The starting design was a 91-residue minibinder against the ribonuclease VapC from Pseudomonadota, and it met the target through its first and third helices.

Target: MKYLLDTNAISHALKFPAGPVGRRLFEEDADALCTSIVVVAELRFGYMRRGSERLKRDVETLVGSLDILPWESPAEWKYAELRLALERAGTPIGQMDMLIAAHALALDAVVVTANEREFAQVPGLKVENWERD

Starting binder: EEEEEEEEEEEEDDEEDEIYDLILDLMAEFRELQKVPKGSEEAKKLIKEIKELIEQILELLKKNGGGDDDENKEIFEILKVAKEKVKKYKK

Co-folded model of the target and the binder:
Amino acid sequence: MKYLLDTNAISHALKFPAGPVGRRLFEEDADALCTSIVVVAELRFGYMRRGSERLKRDVETLVGSLDILPWESPAEWKYAELRLALERAGTPIGQMDMLIAAHALALDAVVVTANEREFAQVPGLKVENWERD
Amino acid sequence: EEEEEEEEEEEEDDEEDEIYDLILDLMAEFRELQKVPKGSEEAKKLIKEIKELIEQILELLKKNGGGDDDENKEIFEILKVAKEKVKKYKK
Repeated sequence: MKYLLDTNAISHALKFPAGPVGRRLFEEDADALCTSIVVVAELRFGYMRRGSERLKRDVETLVGSLDILPWESPAEWKYAELRLALERAGTPIGQMDMLIAAHALALDAVVVTANEREFAQVPGLKVENWERD
Repeated sequence: EEEEEEEEEEEEDDEEDEIYDLILDLMAEFRELQKVPKGSEEAKKLIKEIKELIEQILELLKKNGGGDDDENKEIFEILKVAKEKVKKYKK
């Protein structure tokens, strides 16, 4: 089972390293954990916008300890399919969320996120929220 | 808008923040340990650093009054997992 960590899951672990997300990160085998280059882009934008050297250090420490996977084929096929399905269903989600969902589908990975409602709308996507016990 | 800024203003240099930074370092060091060959000089160095981080966290927990609140329990659980992982990696 491979877990792809979304931006808010990583942010929670940064704020609460001993909390439920941080604990799961520690307990899971390293080869079971990854994140998307798209997620890392969001995290880097976040600390650049804030201008916080502490946040920069924390982000780079945690993401540097994960497998940062490139967004590549077949994610573009999954993206086109899920975007069309969401439009036809009238249930749009954020554009970055679509990229992350496509990445997880291409990897057959579970998205780890606090934003369950958004990701649950994507057909075939496995979703877990590690902030809940 | 993000409000962690005011908690960390000029007087927030408490031991809780220091412990959290050490836990993040510990996670990163375990990740690096998994990337290097077992028994290598790199692995031995990382194991030593991991043990030092665990001891630093334990010393800070002692200063915080011995770990009877919920947050200290979570930290002790992470340390327990870390110690078990070190045992597995030594062999």

Binder L26, M27, F30, I78, V81, A82 and K85 surrounded target F26, while binder Y20, I23 and L24 rested on target loop residue P17. At the edges, binder D21 formed a salt bridge with target R54, and binder R31 reached target A30 and S65. All structures and binding outcomes here were computed, and none was measured. Each round mutated the incumbent, the best design up to that point.

Round 1 made A28V and R31E. Binder A28 had grazed target T61 and S65, and R31 had hydrogen-bonded to the S65 backbone. Introducing the pair sharply decreased predicted affinity, and no reliable pose emerged. Glutamate cannot donate that hydrogen bond, and valine may have crowded its site; either could have been responsible.

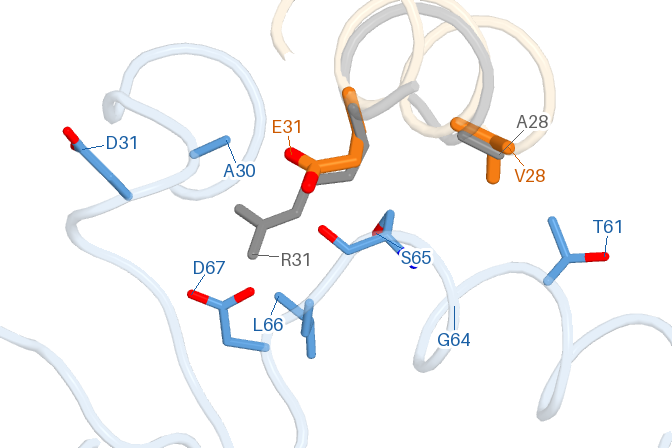
R31E and A28V near target A30, T61 and S65, with old side chains gray, new ones orange and target residues blue. Only one of the repeated predictions is pictured each time, with dashes for its possible hydrogen bonds; the text follows the consensus of the predictions, so the two can differ.

Round 2 tried Y20E, at a contact with target P17, and R31Y, beside target A30 and S65. With these applied, predicted binding stayed about flat, and the incumbent stood. Binder E20 still touched P17, while Y31 lay against target S65 and L66 and hydrogen-bonded to D67, perhaps compensating for the arginine's contacts.

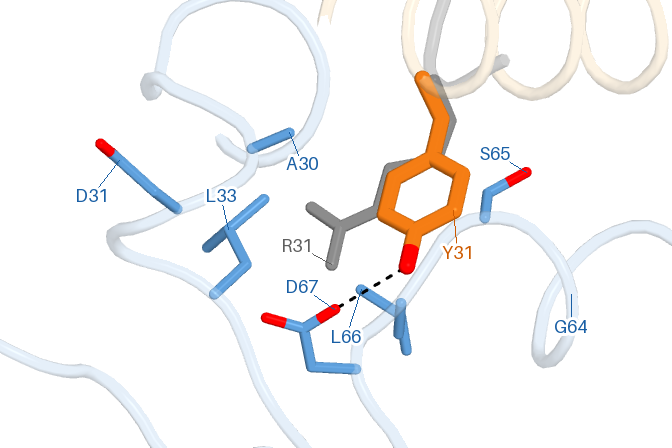
R31Y with target A30, S65, L66 and D67.

Round 3 combined E2R, away from the interface, with L26F, whose leucine had leaned on target F26. The variant was expected to bind more weakly than the incumbent and could not be placed with confidence. The larger ring at binder position 26, possibly crowding the target's own, was the likelier cause.

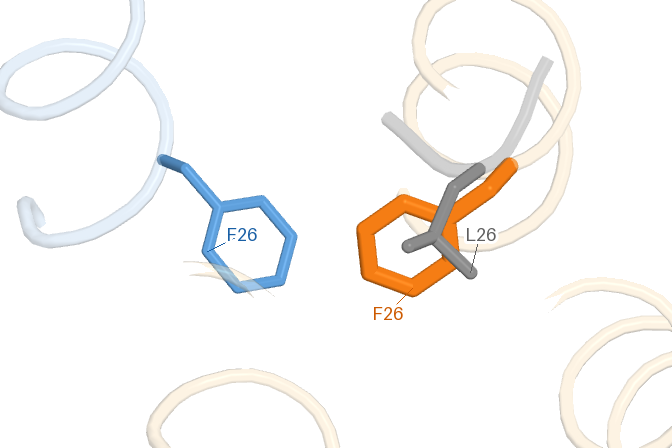
Binder mutation L26F beside target F26.

Round 4 changed two more neighbours of target F26 through A82G and K85F. Introducing them left predicted affinity essentially unchanged, and neither was kept. Both positions lost steady contact, while binder I23 reached target F26 and M27 reached target L25. This end of helix 3 seemed dispensable.

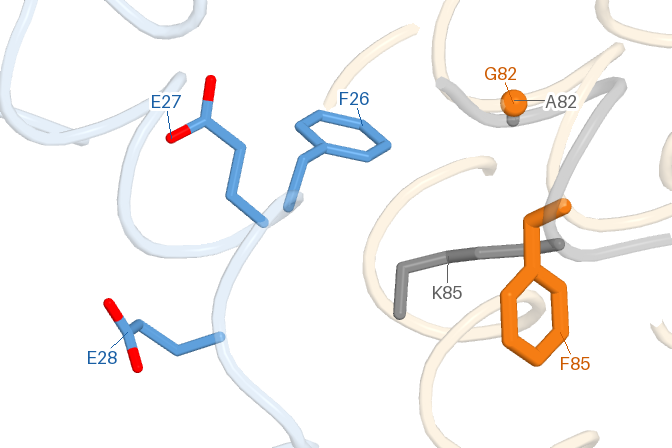
K85F and A82G near target F26, E27 and E28.

Round 5 made I23M and L26Y, where the binder had touched target P17 and F26, respectively. Modelled binding went down, with no dependable pose. Both aromatics tried at binder position 26 had now accompanied a loss, suggesting limited room, although I23M may have contributed.

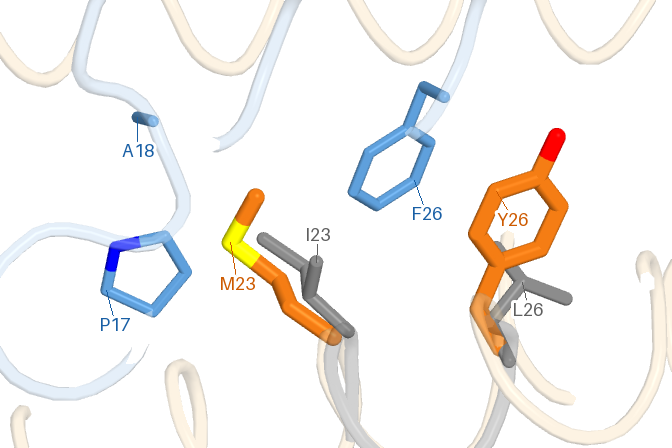
I23M and L26Y with target P17, A18 and F26.

Round 6 applied E2N and E4G to binder residues with no lasting target contact. The variant was expected to bind about as tightly as the incumbent, which stayed. The new residues made no steady contact either, so the N-terminus probably mattered little.

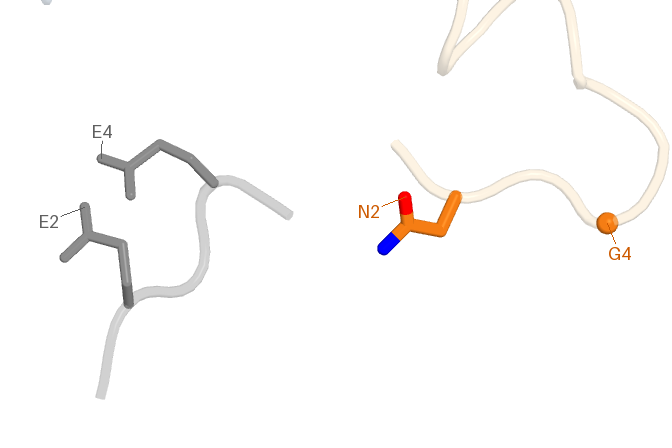
E2N and E4G, with the old binder overlaid on the new pose and no target residue near enough to draw.

Round 7 paired Y20E, at target P17, with L24R, whose leucine had nestled among target L14, P17 and D58. Introducing them decreased predicted affinity. Binder R24 formed a salt bridge with D58 and a hydrogen bond to the L14 backbone, but binder L26 lost target F26 and M27 lost target G22. Since Y20E had been tolerated in round 2, the arginine probably disturbed the surrounding fit.

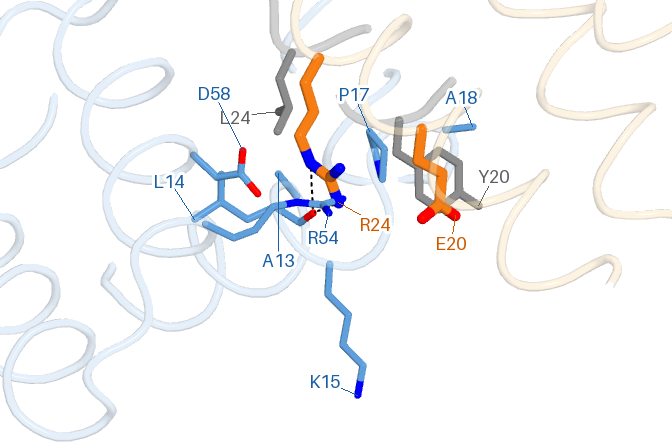
L24R and Y20E near target L14, P17 and D58.

Round 8 made E8G, outside the interface, and I78M, where isoleucine had touched target A18, R23 and F26. Computed binding held roughly level, so the incumbent remained. Methionine kept the same partners, and binder E74 gained a salt bridge with target R23. The site apparently accepted aliphatic side chains of different shapes.

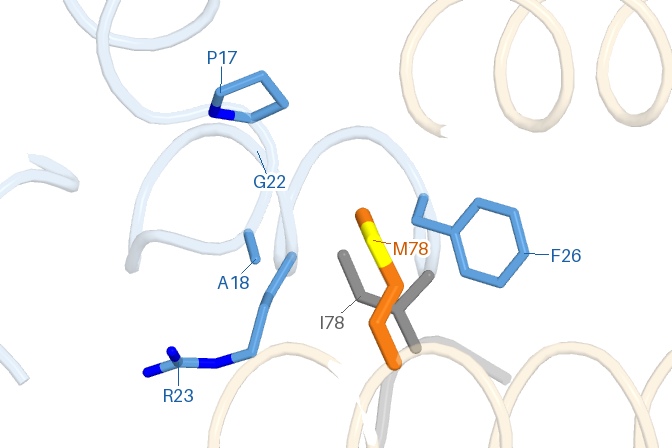
I78M against target A18, R23 and F26.

Round 9 joined L24Y, at target L14, P17 and D58, with R31Y, at target A30 and S65. This variant was expected to bind more weakly. Binder Y24 kept the leucine's partners and added target T61 and a hydrogen bond to the L14 backbone, while Y31 again bonded to target D67. However, binder M27 lost target G22, as in round 7. R31Y had been tolerated before, which pointed to excess bulk at position 24.

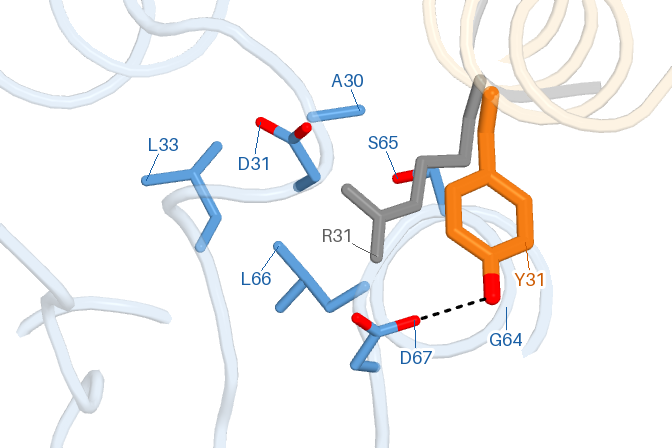
R31Y beside target G64, S65, L66 and D67.

Round 10 tested M27R and A28G. Binder M27 had lain on target G22 and F26, and A28 had brushed target T61 and S65. Introducing the pair lowered predicted affinity. Binder R27 hydrogen-bonded to target S65 and the L25 backbone, but binder L24 came away from target L14 and P17. The new bonds may not have repaid the lost packing, and glycine may have loosened the helix.

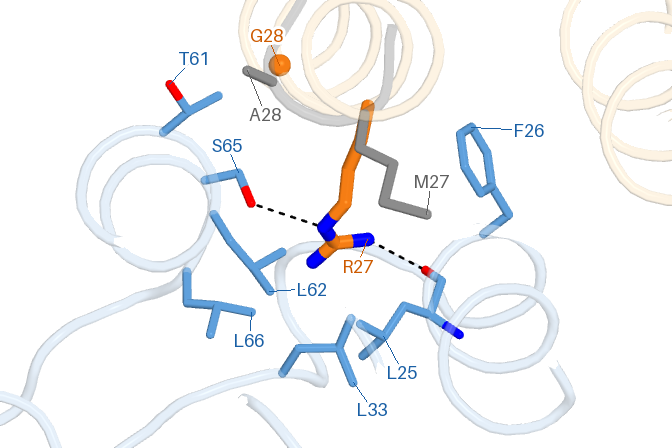
M27R and A28G near target L25, F26, T61 and S65.

Round 11 made L24A, at target L14, P17 and D58, and E74Q, at target A18. With both applied, predicted binding fell and the pose became uncertain. Alanine probably left the leucine's space unfilled, though losing the charge at binder position 74 could also have mattered.

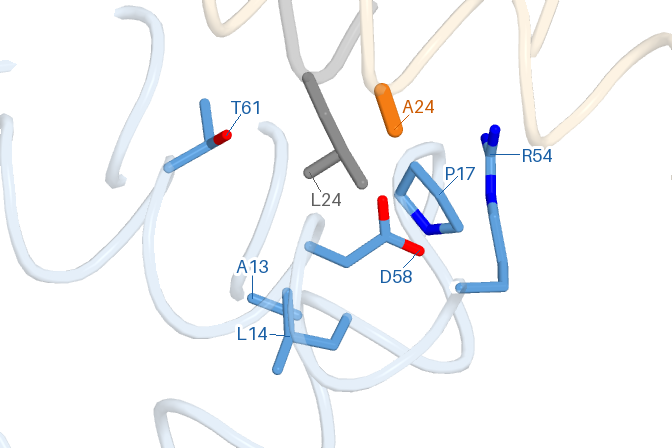
L24A with target L14, P17 and D58.

Round 12 combined E32R, at a position without steady contact, and V81I, where valine had touched target F26. The variant was expected to bind more tightly and became the incumbent. Binder I81 spanned target R23, F26 and E27, I23 reached target F26, and M27 reached target L25. Binder R32 made no steady contact, but K35 gained a salt bridge with target D67. Fuller packing and less negative charge facing an acidic surface could each have helped.

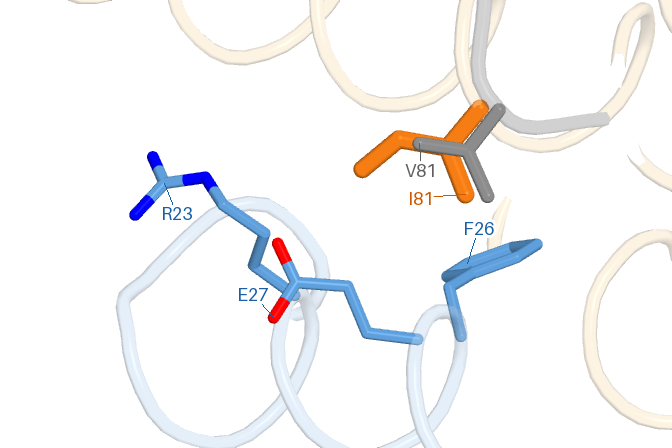
V81I against target R23, F26 and E27.

Round 13 made R31K and I78V. In the new incumbent, binder R31 had hydrogen-bonded to the backbone of target L25, A30 and S65, and I78 had touched target A18, R23 and F26. Introducing the pair increased predicted affinity, and both were carried forward. Binder K31 bonded to the backbone of target L25 and E28, while V78 kept the isoleucine's partners. Lysine may have suited the backbone carbonyls there, but the contacts did not clearly explain the gain.

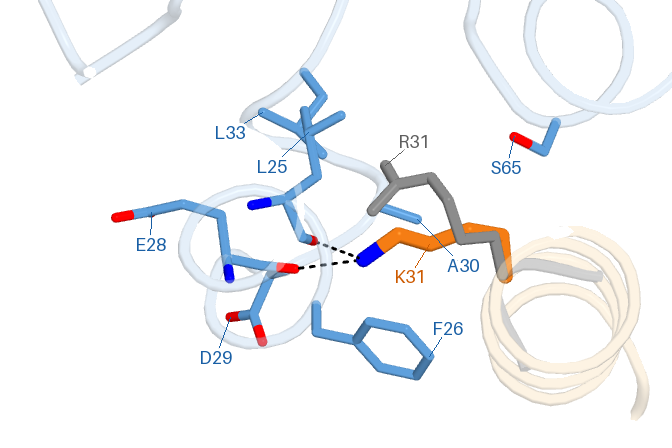
R31K among target L25, E28, A30 and S65.

Round 14 tried L24A, at target L14, P17 and D58, with the reversion V78I, at target A18, R23 and F26. Modelled binding dropped steeply, leaving no trustworthy pose. Isoleucine at 78 had served in earlier incumbents, so suspicion again fell on the shortened side chain at 24.

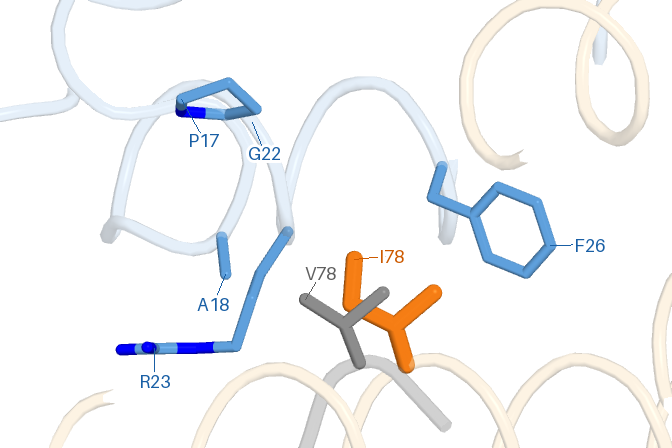
V78I near target A18, R23 and F26.

Round 15 made D21S and F30Q. Binder D21 had formed salt bridges with target R54 and R57 but sat close to the like-charged D58, and F30 had rested on target F26. The variant was expected to bind more tightly and took over as incumbent. Binder S21 hydrogen-bonded to target D58, Q30 still touched F26, and binder K31 gained a bond to the F26 backbone. Relieving the repulsion may have outweighed the lost salt bridges, though F30Q could share the credit.

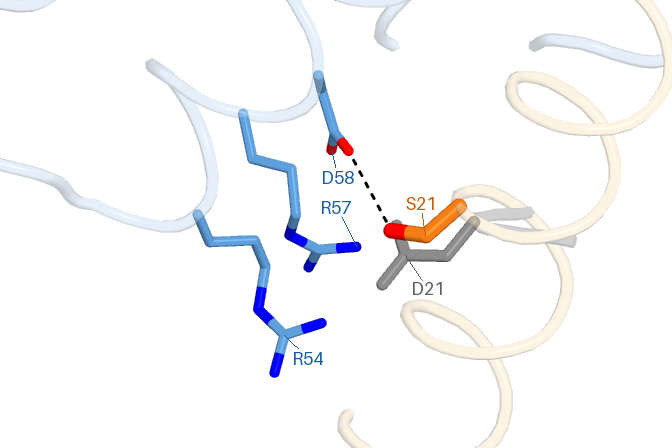
D21S with target R54, R57 and D58.

Round 16 paired Q30E, beside target F26, with V78I, at target A18, R23 and F26. Introducing them left predicted affinity about the same, and neither was adopted. Binder E30 only skimmed F26 and I78 kept the valine's partners, while binder S21 lost its bond to target D58 and E74 its salt bridge with target R23. Those links seemed inessential, and the tolerance of isoleucine hinted that round 13 had owed more to R31K.

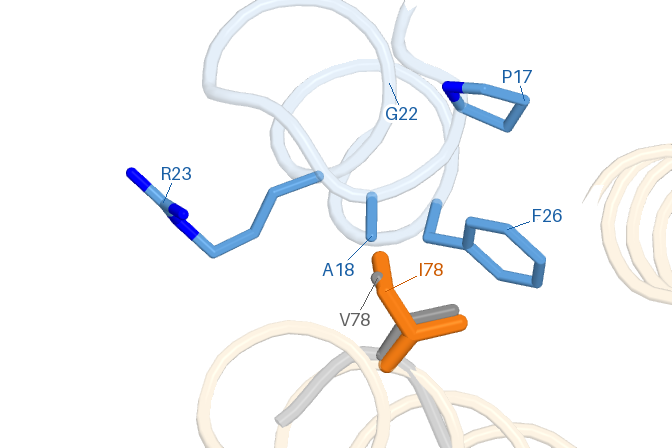
V78I alongside target A18, R23 and F26.

The best design was the one from round 15, carrying D21S, F30Q, R31K, E32R, I78V and V81I. It had a confidently modelled interface and was predicted to bind far better than the start.

Final binder: EEEEEEEEEEEEDDEEDEIYSLILDLMAEQKRLQKVPKGSEEAKKLIKEIKELIEQILELLKKNGGGDDDENKEIFEVLKIAKEKVKKYKK

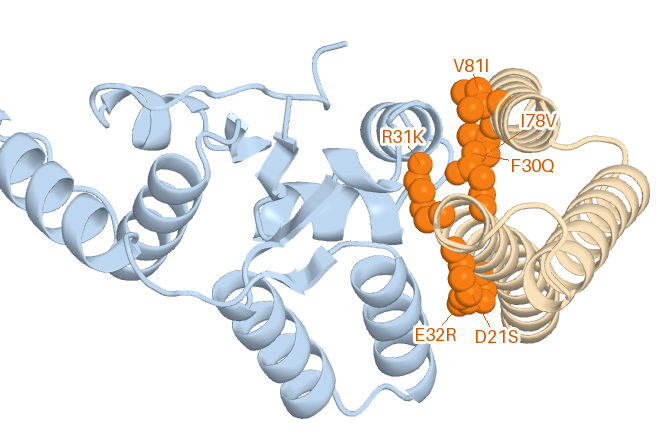
The final complex, with the target pale blue, the binder pale orange and side chains that differ from the start as orange spheres.

Overall, the predictions favored aliphatic packing around target F26 and P17, supplied by binder I23, L24, L26, M27, V78 and I81. Leucine at 24 looked especially important, since every variant with a smaller or larger residue there fared worse. Position 78 accepted valine, isoleucine or methionine, and position 30 did not need an aromatic. At the rim, the predictions favored lysine at binder position 31 facing the target backbone, a small neutral hydrogen-bonding residue at 21 beside target D58, and positive charge at 32 and 35, the latter pairing with target D67.

They disfavored aromatics at binder position 26, arginine at 27 with glycine at 28, and glutamate at 31 with valine at 28. New polar bonds did not appear to make up for disturbed hydrophobic packing. Because the mutations always came in pairs, these preferences for individual positions remained inferences.